# Designing a small binder for a DUF3368 domain-containing protein

The binder covers a mixed surface on a DUF3368 domain-containing protein from Anaerolineae: an arginine-bearing helix, a loop with exposed backbone, a partly nonpolar helix and the C-terminal stretch of the chain. No binding measurements enter this account, as every structure and outcome is computed.

Target sequence: MTEAVVDNTLLSNFAHIQQPKLLAAAFDQPVTVRAVMDELEVGVQTTRIPSVDWSWLPVIELTDDELVVAEHLNQTLGRGEAACIALAKSRQWIMLTDDRDARRAAREVGLIVSGTLGALMNLVRANVLSLAEADKFLATMKRSGYRCPVSSLTELDTG

Starting binder, 93 residues: MTKEELVKAVDEFIEEMKEMLERGDPADQEELLDKLDELYKKVKKNKDKLSKEEIRELMKKVINSFINNPKFLQRFSFDTAEELLKAAKLAKS

Each round mutates the reference, meaning the best design so far, and is judged against it.

## Round 1: Leu73 to Phe

Q: What happens to binding when the binder carries Leu73 to Phe?

A: Binding probably stays level. Leu73, in binder helix 4, rests against target Met121 and Arg125. Phe keeps these contacts and reaches Asn122 too, so the site seems to accept a larger nonpolar group without rewarding it. The reference keeps Leu.

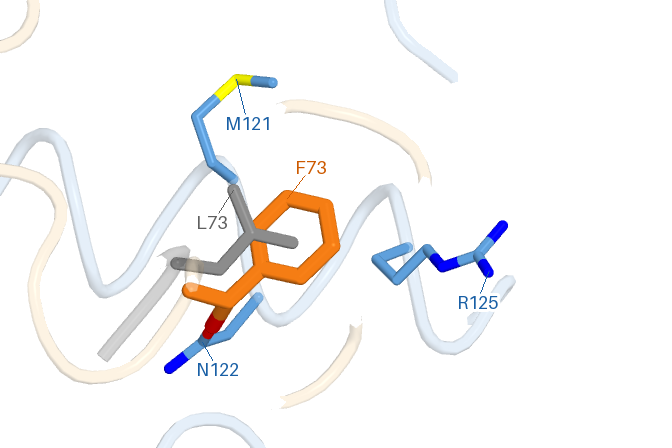
Leu73 to Phe beside target Met121, Asn122 and Arg125, with the old side chain gray, the new one orange and target residues blue. These views use one predicted model apiece and draw its polar contacts as dashes; the text counts only contacts that most of the models share.

## Round 2: Phe78 to Asp

Q: True or false: Phe78 to Asp makes the design a weaker binder.

A: False, it is predicted to bind far more strongly. Phe78, in helix 5, lies against target Arg103, Cys148 and Pro149. Asp still touches Pro149, but forms a salt bridge with Arg103 and a hydrogen bond with Tyr146. Satisfying these polar groups apparently outweighs both the like charge of nearby target Asp98 and the loss of some helix 3 contacts with target Thr158. Asp78 enters the reference.

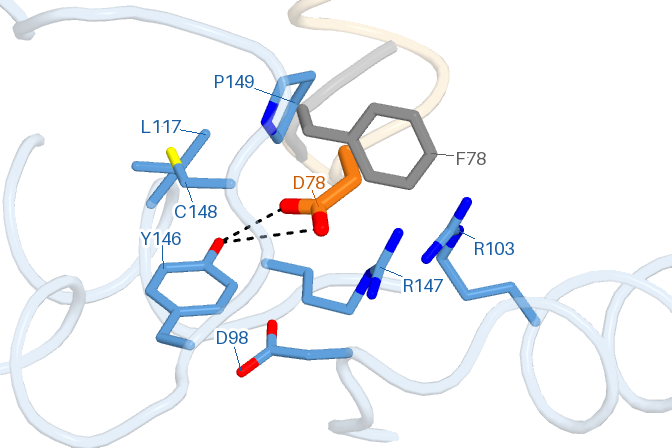
Phe78 to Asp among target Asp98, Arg103, Tyr146 and Pro149.

## Round 3: Ile14 to Arg, Leu73 to Asn, Phe76 to Leu

Q: Do Ile14 to Arg, Leu73 to Asn and Phe76 to Leu disrupt association with the target?

A: Yes, predicted association is weakened, and the reference stands. Asn73 trades nonpolar packing on target Met121 and Arg125 for hydrogen bonds to Ser114 and Asn122. Loop residue 76 keeps its backbone bonds and, as Leu, adds contact with Met121. Position 14, in helix 1, has no lasting target contact either way. Lost packing at 73 may be the cost, but no mutation is isolated.

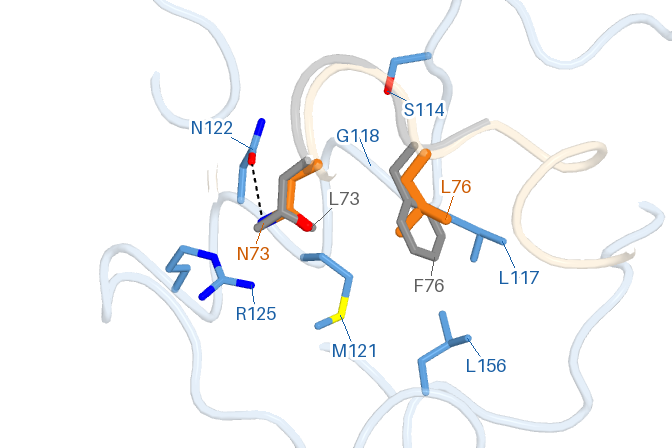
Leu73 to Asn and Phe76 to Leu near target Ser114, Leu117, Met121 and Asn122.

## Round 4: Phe76 to Glu, Leu85 to Trp, Ala88 to Ser

Q: How does binding respond to Phe76 to Glu, Leu85 to Trp and Ala88 to Ser?

A: It probably deteriorates sharply; no reliable complex emerges, and the set is dropped. In the reference, Phe76 sits on target Leu117 and Gly118, an awkward place to bury a charge. In helix 5, Leu85 nestles against target Val150, Glu155 and Leu156, where Trp may be too bulky, while Ala88 only grazes the target. These explanations remain tentative.

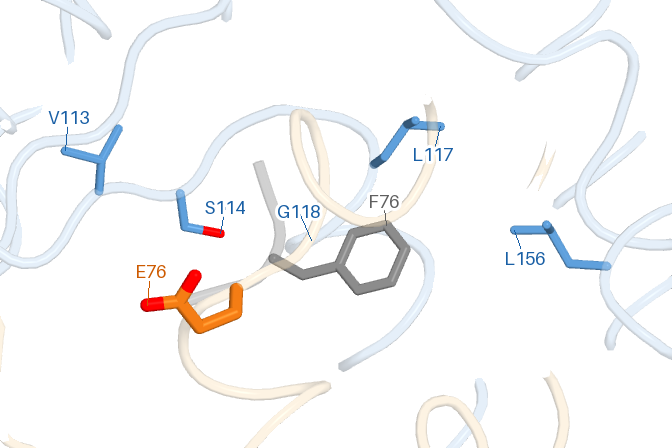
Phe76 to Glu beside target Ser114, Leu117, Gly118 and Leu156.

## Round 5: Gln29 to Met, Glu30 to Met, Ala88 to Met

Q: True or false: Met in place of Gln29, Glu30 and Ala88 weakens binding.

A: False; predicted binding barely shifts, so the reference is retained. In helix 2, Gln29 gives up its hydrogen bond to the target Val113 backbone, and Met30 packs against target Arg107 where Glu formed a salt bridge. Met88 stays peripheral. Binder Asp78 loses its bridge to Arg103, but renewed helix 3 contacts with target Thr158 may compensate.

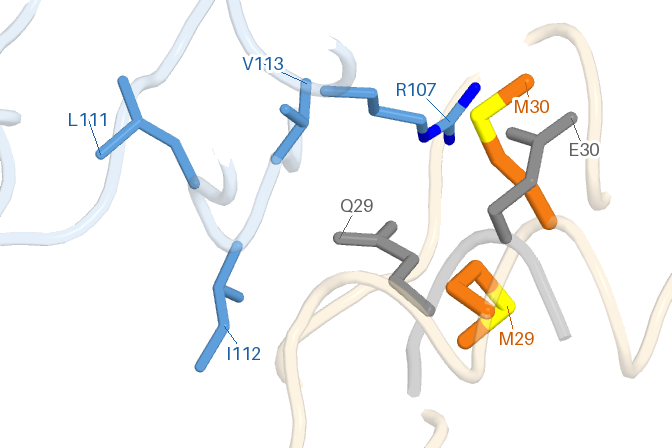
Gln29 to Met and Glu30 to Met near target Arg107 and Val113.

## Round 6: Glu30 to Asp, Leu73 to Gln, Arg75 to Leu

Q: Is association disrupted by Glu30 to Asp, Leu73 to Gln and Arg75 to Leu?

A: Yes, severely in the prediction, and none is kept. Asp30 preserves the bridge to target Arg107, and Leu75 touches target Ile112 as Arg did. Gln73, however, leaves Met121 and Asn122, retaining only Arg125. Binder residues 76, 78 and 85 also lose contacts. A polar residue at 73 again accompanies a decline, though it may not act alone.

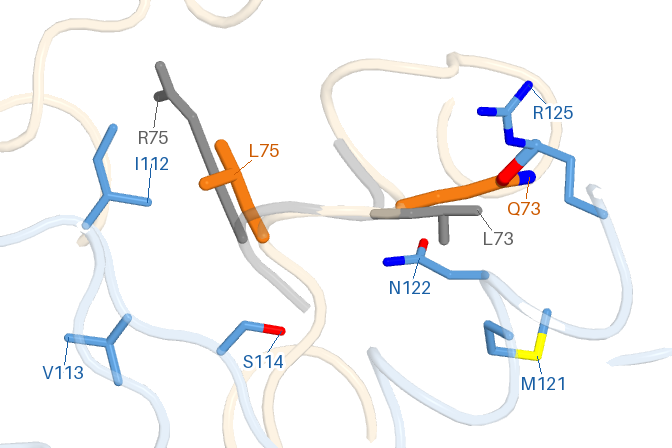
Leu73 to Gln and Arg75 to Leu near target Ile112, Met121, Asn122 and Arg125.

## Round 7: Lys60 to Glu, Ile63 to Leu, Asp79 to Asn

Q: What happens to binding with Lys60 to Glu, Ile63 to Leu and Asp79 to Asn?

A: It probably falls steeply, with no dependable placement of the binder. The reference is unchanged. Its Lys60 and Ile63, in helix 3, lie by target Thr158, the latter only brushing it. Its Asp79, in helix 5, forms salt bridges with target Arg103 and Arg107. Neutral Asn cannot supply that charge, making it a plausible but unproven cause.

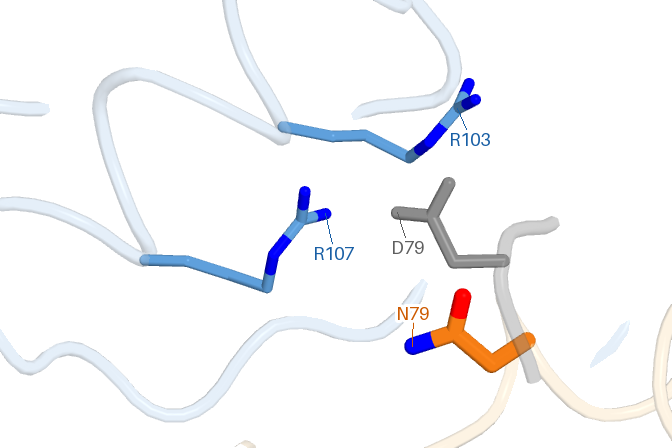
Asp79 to Asn, overlaid on the reference pose beside target Arg103 and Arg107.

## Round 8: Lys60 to Glu, Leu85 to Ala, Ala88 to Lys

Q: True or false: Lys60 to Glu, Leu85 to Ala and Ala88 to Lys give a weaker binder.

A: True, predicted binding is weaker, and the set is discarded. Glu60 still touches target Thr158, and Lys88 gains a hydrogen bond to the target Asp157 backbone. Ala85, though, hardly reaches Val150, Glu155 and Leu156, which Leu covered. That missing nonpolar bulk may explain the decline.

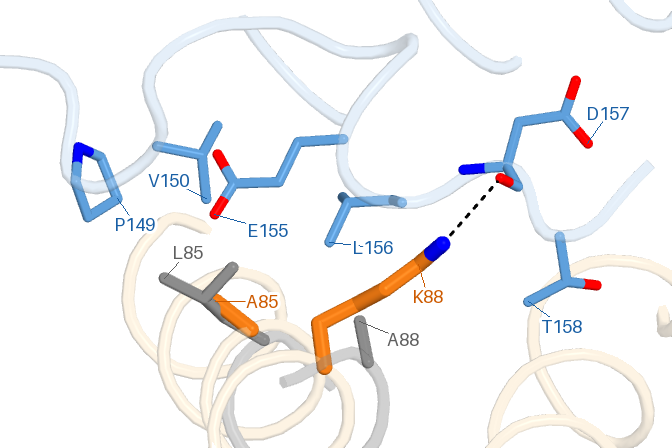
Leu85 to Ala and Ala88 to Lys near target Val150, Glu155, Leu156 and Asp157.

## Round 9: Asn64 to Lys, Asn68 to Lys, Phe76 to Leu

Q: Do Asn64 to Lys, Asn68 to Lys and Phe76 to Leu disrupt association?

A: No, the modelled association is promoted, and all three join the reference. The helix 3 lysines only skim the target, Lys64 at Gly159 and Lys68 at Arg125. Leu76 keeps the packing on target Leu117 and Gly118 and adds Met121, while binder Ile63 and Ile67 settle against target Leu156. Flexible Leu may suit this patch, but it also appears in the weaker design of round 3, so the credit belongs to the combination.

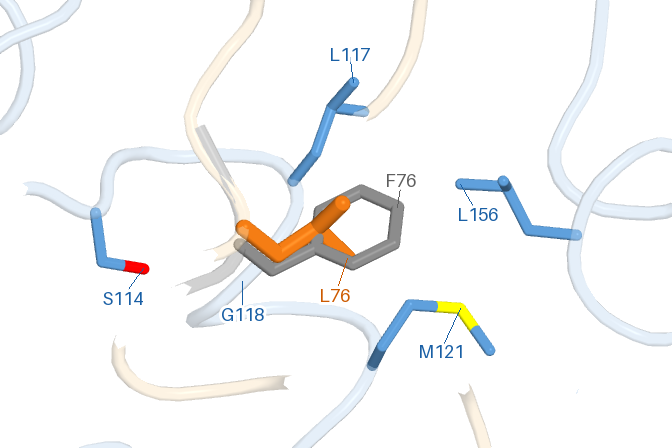
Phe76 to Leu among target Ser114, Leu117, Gly118 and Met121.

## Round 10: Gly24 to Thr, Thr80 to Asp, Leu85 to Ala

Q: What do Gly24 to Thr, Thr80 to Asp and Leu85 to Ala do to binding?

A: Binding probably deteriorates greatly, so the reference stays. Loop position 24 makes no persistent target contact before or after, and Asp80, in helix 5, comes only to the edge of target Arg107. Ala85 again withdraws from Val150, Glu155 and Leu156. Binder Gln29 and Glu30 also lose contact with Arg107, so the damage may have several sources.

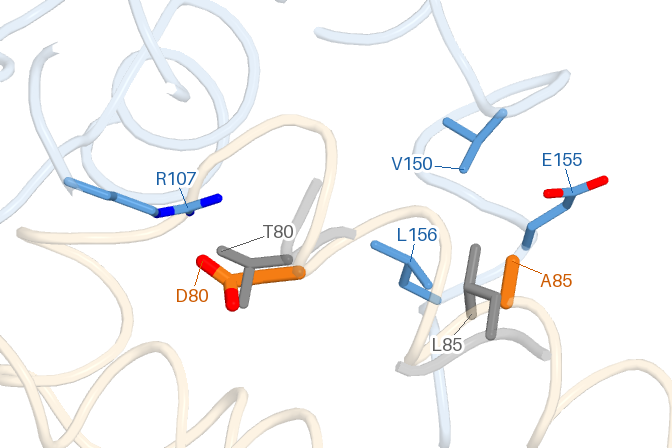
Thr80 to Asp and Leu85 to Ala with target Arg107, Val150, Glu155 and Leu156.

## Round 11: Ser77 to Asp, Asp79 to Glu, Thr80 to Asp

Q: True or false: Ser77 to Asp, Asp79 to Glu and Thr80 to Asp weaken binding.

A: True, it is expected to be far weaker. No convincing complex forms, and the set is rejected. In the reference, loop residue Ser77 fits against target Val113, Asp79 pairs with Arg103 and Arg107, and Thr80 has no regular partner. More acid might seem to suit arginines, but four consecutive carboxylates could repel one another, and the longer Glu79 could misplace its charge.

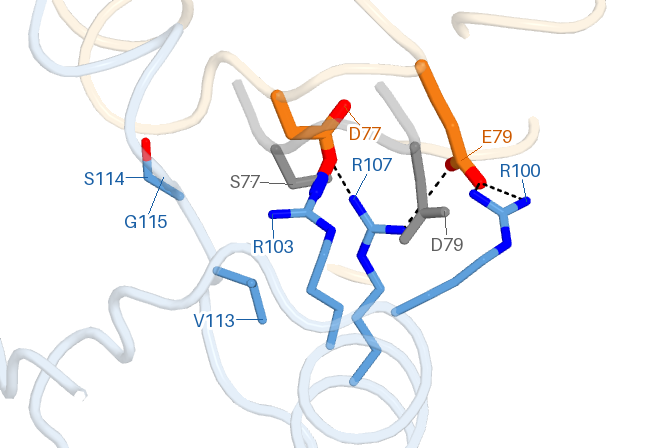
Ser77 to Asp and Asp79 to Glu near target Arg103, Arg107 and Val113.

## Round 12: Asp79 to Arg

Q: Does Asp79 to Arg disrupt association with the target?

A: Yes, predicted association is badly disrupted, leaving no trustworthy pose. The mutation puts a long, positive side chain where Asp paired with target Arg103 and Arg107, probably turning attraction into repulsion. This single change isolates the importance of Asp79, which the reference keeps.

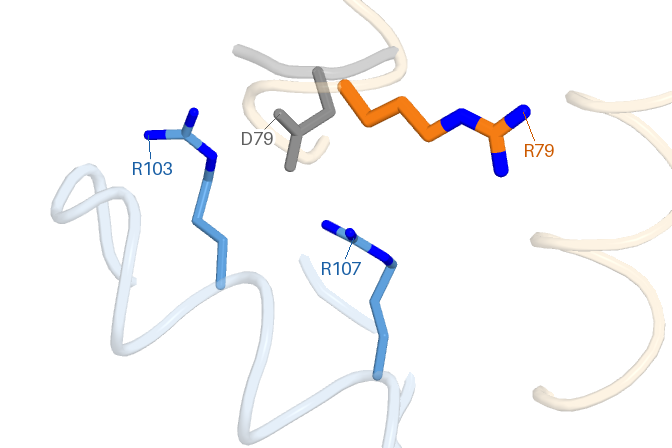
Asp79 to Arg, overlaid on the reference pose beside target Arg103 and Arg107.

## Round 13: Asp25 to Ile, Lys64 to Asn, Ile67 to Thr

Q: What happens to binding with Asp25 to Ile, Lys64 to Asn and Ile67 to Thr?

A: Binding probably improves, and all three are carried forward. Where Lys64 grazed target Gly159, the restored Asn hydrogen-bonds to Thr158, including its backbone. Thr67, also in helix 3, keeps the packing on target Leu156 and adds a hydrogen bond to its backbone. Loop position 25 has no lasting target contact in either form. Short polar side chains seem suited to the target's exposed tail, though individual contributions are unresolved.

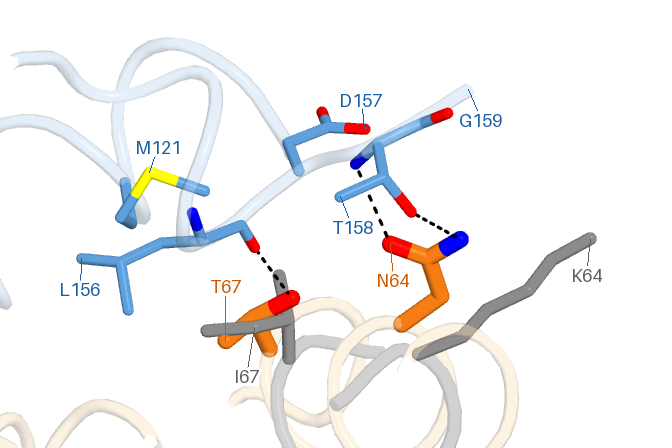
Lys64 to Asn and Ile67 to Thr beside target Leu156, Asp157, Thr158 and Gly159.

## Round 14: Ser77 to Leu

Q: True or false: Ser77 to Leu makes the design a weaker binder.

A: True, far weaker by prediction, with no credible bound arrangement. Ser77 lies against target Val113, right beside the backbone bonds made by binder Leu76. Although Leu might seem a natural partner for valine, its bulk probably does not fit this close approach. Ser stays.

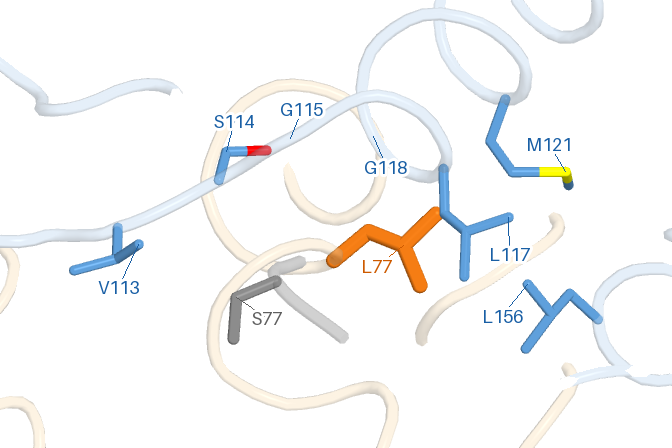
Ser77 to Leu, overlaid on the reference pose near target Val113, Ser114 and Gly115.

## Round 15: Asn64 to Lys, Leu76 to Phe, Ser77 to Asp

Q: Do Asn64 to Lys, Leu76 to Phe and Ser77 to Asp disrupt association?

A: Yes, the computed association suffers heavily, and the reference holds. Lys64 touches target Thr158 without the hydrogen bonds of Asn. Asp77 gains a salt bridge to target Arg107, but Phe76 lacks the backbone bonds that Leu made to Ser114 and Gly115. Phe made those bonds in earlier designs, so the larger residue at 77 may be displacing the loop.

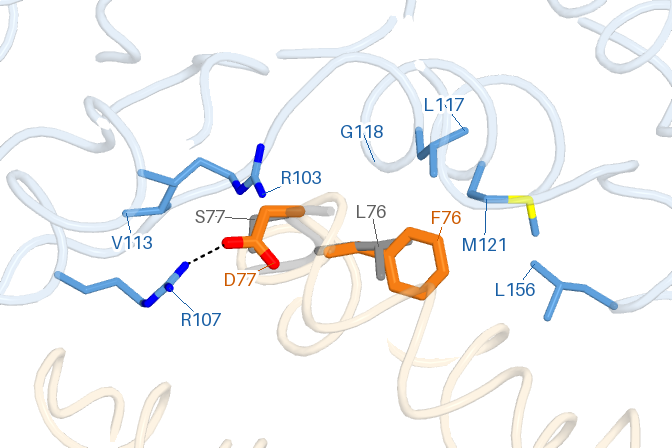
Leu76 to Phe and Ser77 to Asp near target Arg103, Arg107, Val113 and Met121.

## The final design

The round 13 design is the best overall, with a confidently modelled interface and far stronger predicted binding than the start. It carries Asp25 to Ile, Ile67 to Thr, Asn68 to Lys, Phe76 to Leu and Phe78 to Asp.

Final sequence: MTKEELVKAVDEFIEEMKEMLERGIPADQEELLDKLDELYKKVKKNKDKLSKEEIRELMKKVINSFTKNPKFLQRLSDDTAEELLKAAKLAKS

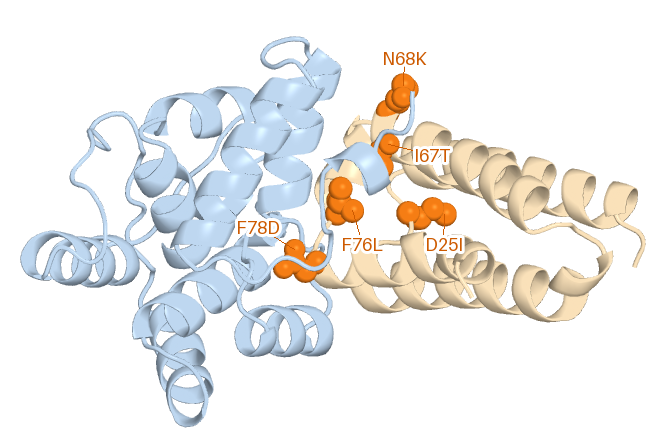
The final complex, with the target pale blue, the binder pale orange and side chains that differ from the start as orange spheres.

## What this target wants from a binder

The predictions favor Asp at binder positions 78 and 79, the first meeting target Arg103 and Tyr146, the second Arg103 and Arg107. They also favor a small Ser77 against target Val113. These three positions have the clearest support, from single mutations.

Evidence from combined mutations points to nonpolar residues around this polar center: Leu or Phe at 73 and 76, over the target helix bearing Leu117 and Met121, and Leu85 against target Leu156. The backbone of 76 is best left bonded to the target loop at Ser114. Along the target's tail, the predictions favor Asn64 and Thr67 as hydrogen-bond partners, while binder positions 29, 30 and 88 appear more forgiving.

They argue against a positive charge at 79 and bulk at 77. With less certainty, they also discourage other replacements of Asp79, extra acids at 77 or 80, polar residues at 73, a charge at 76, and much smaller or larger side chains at 85.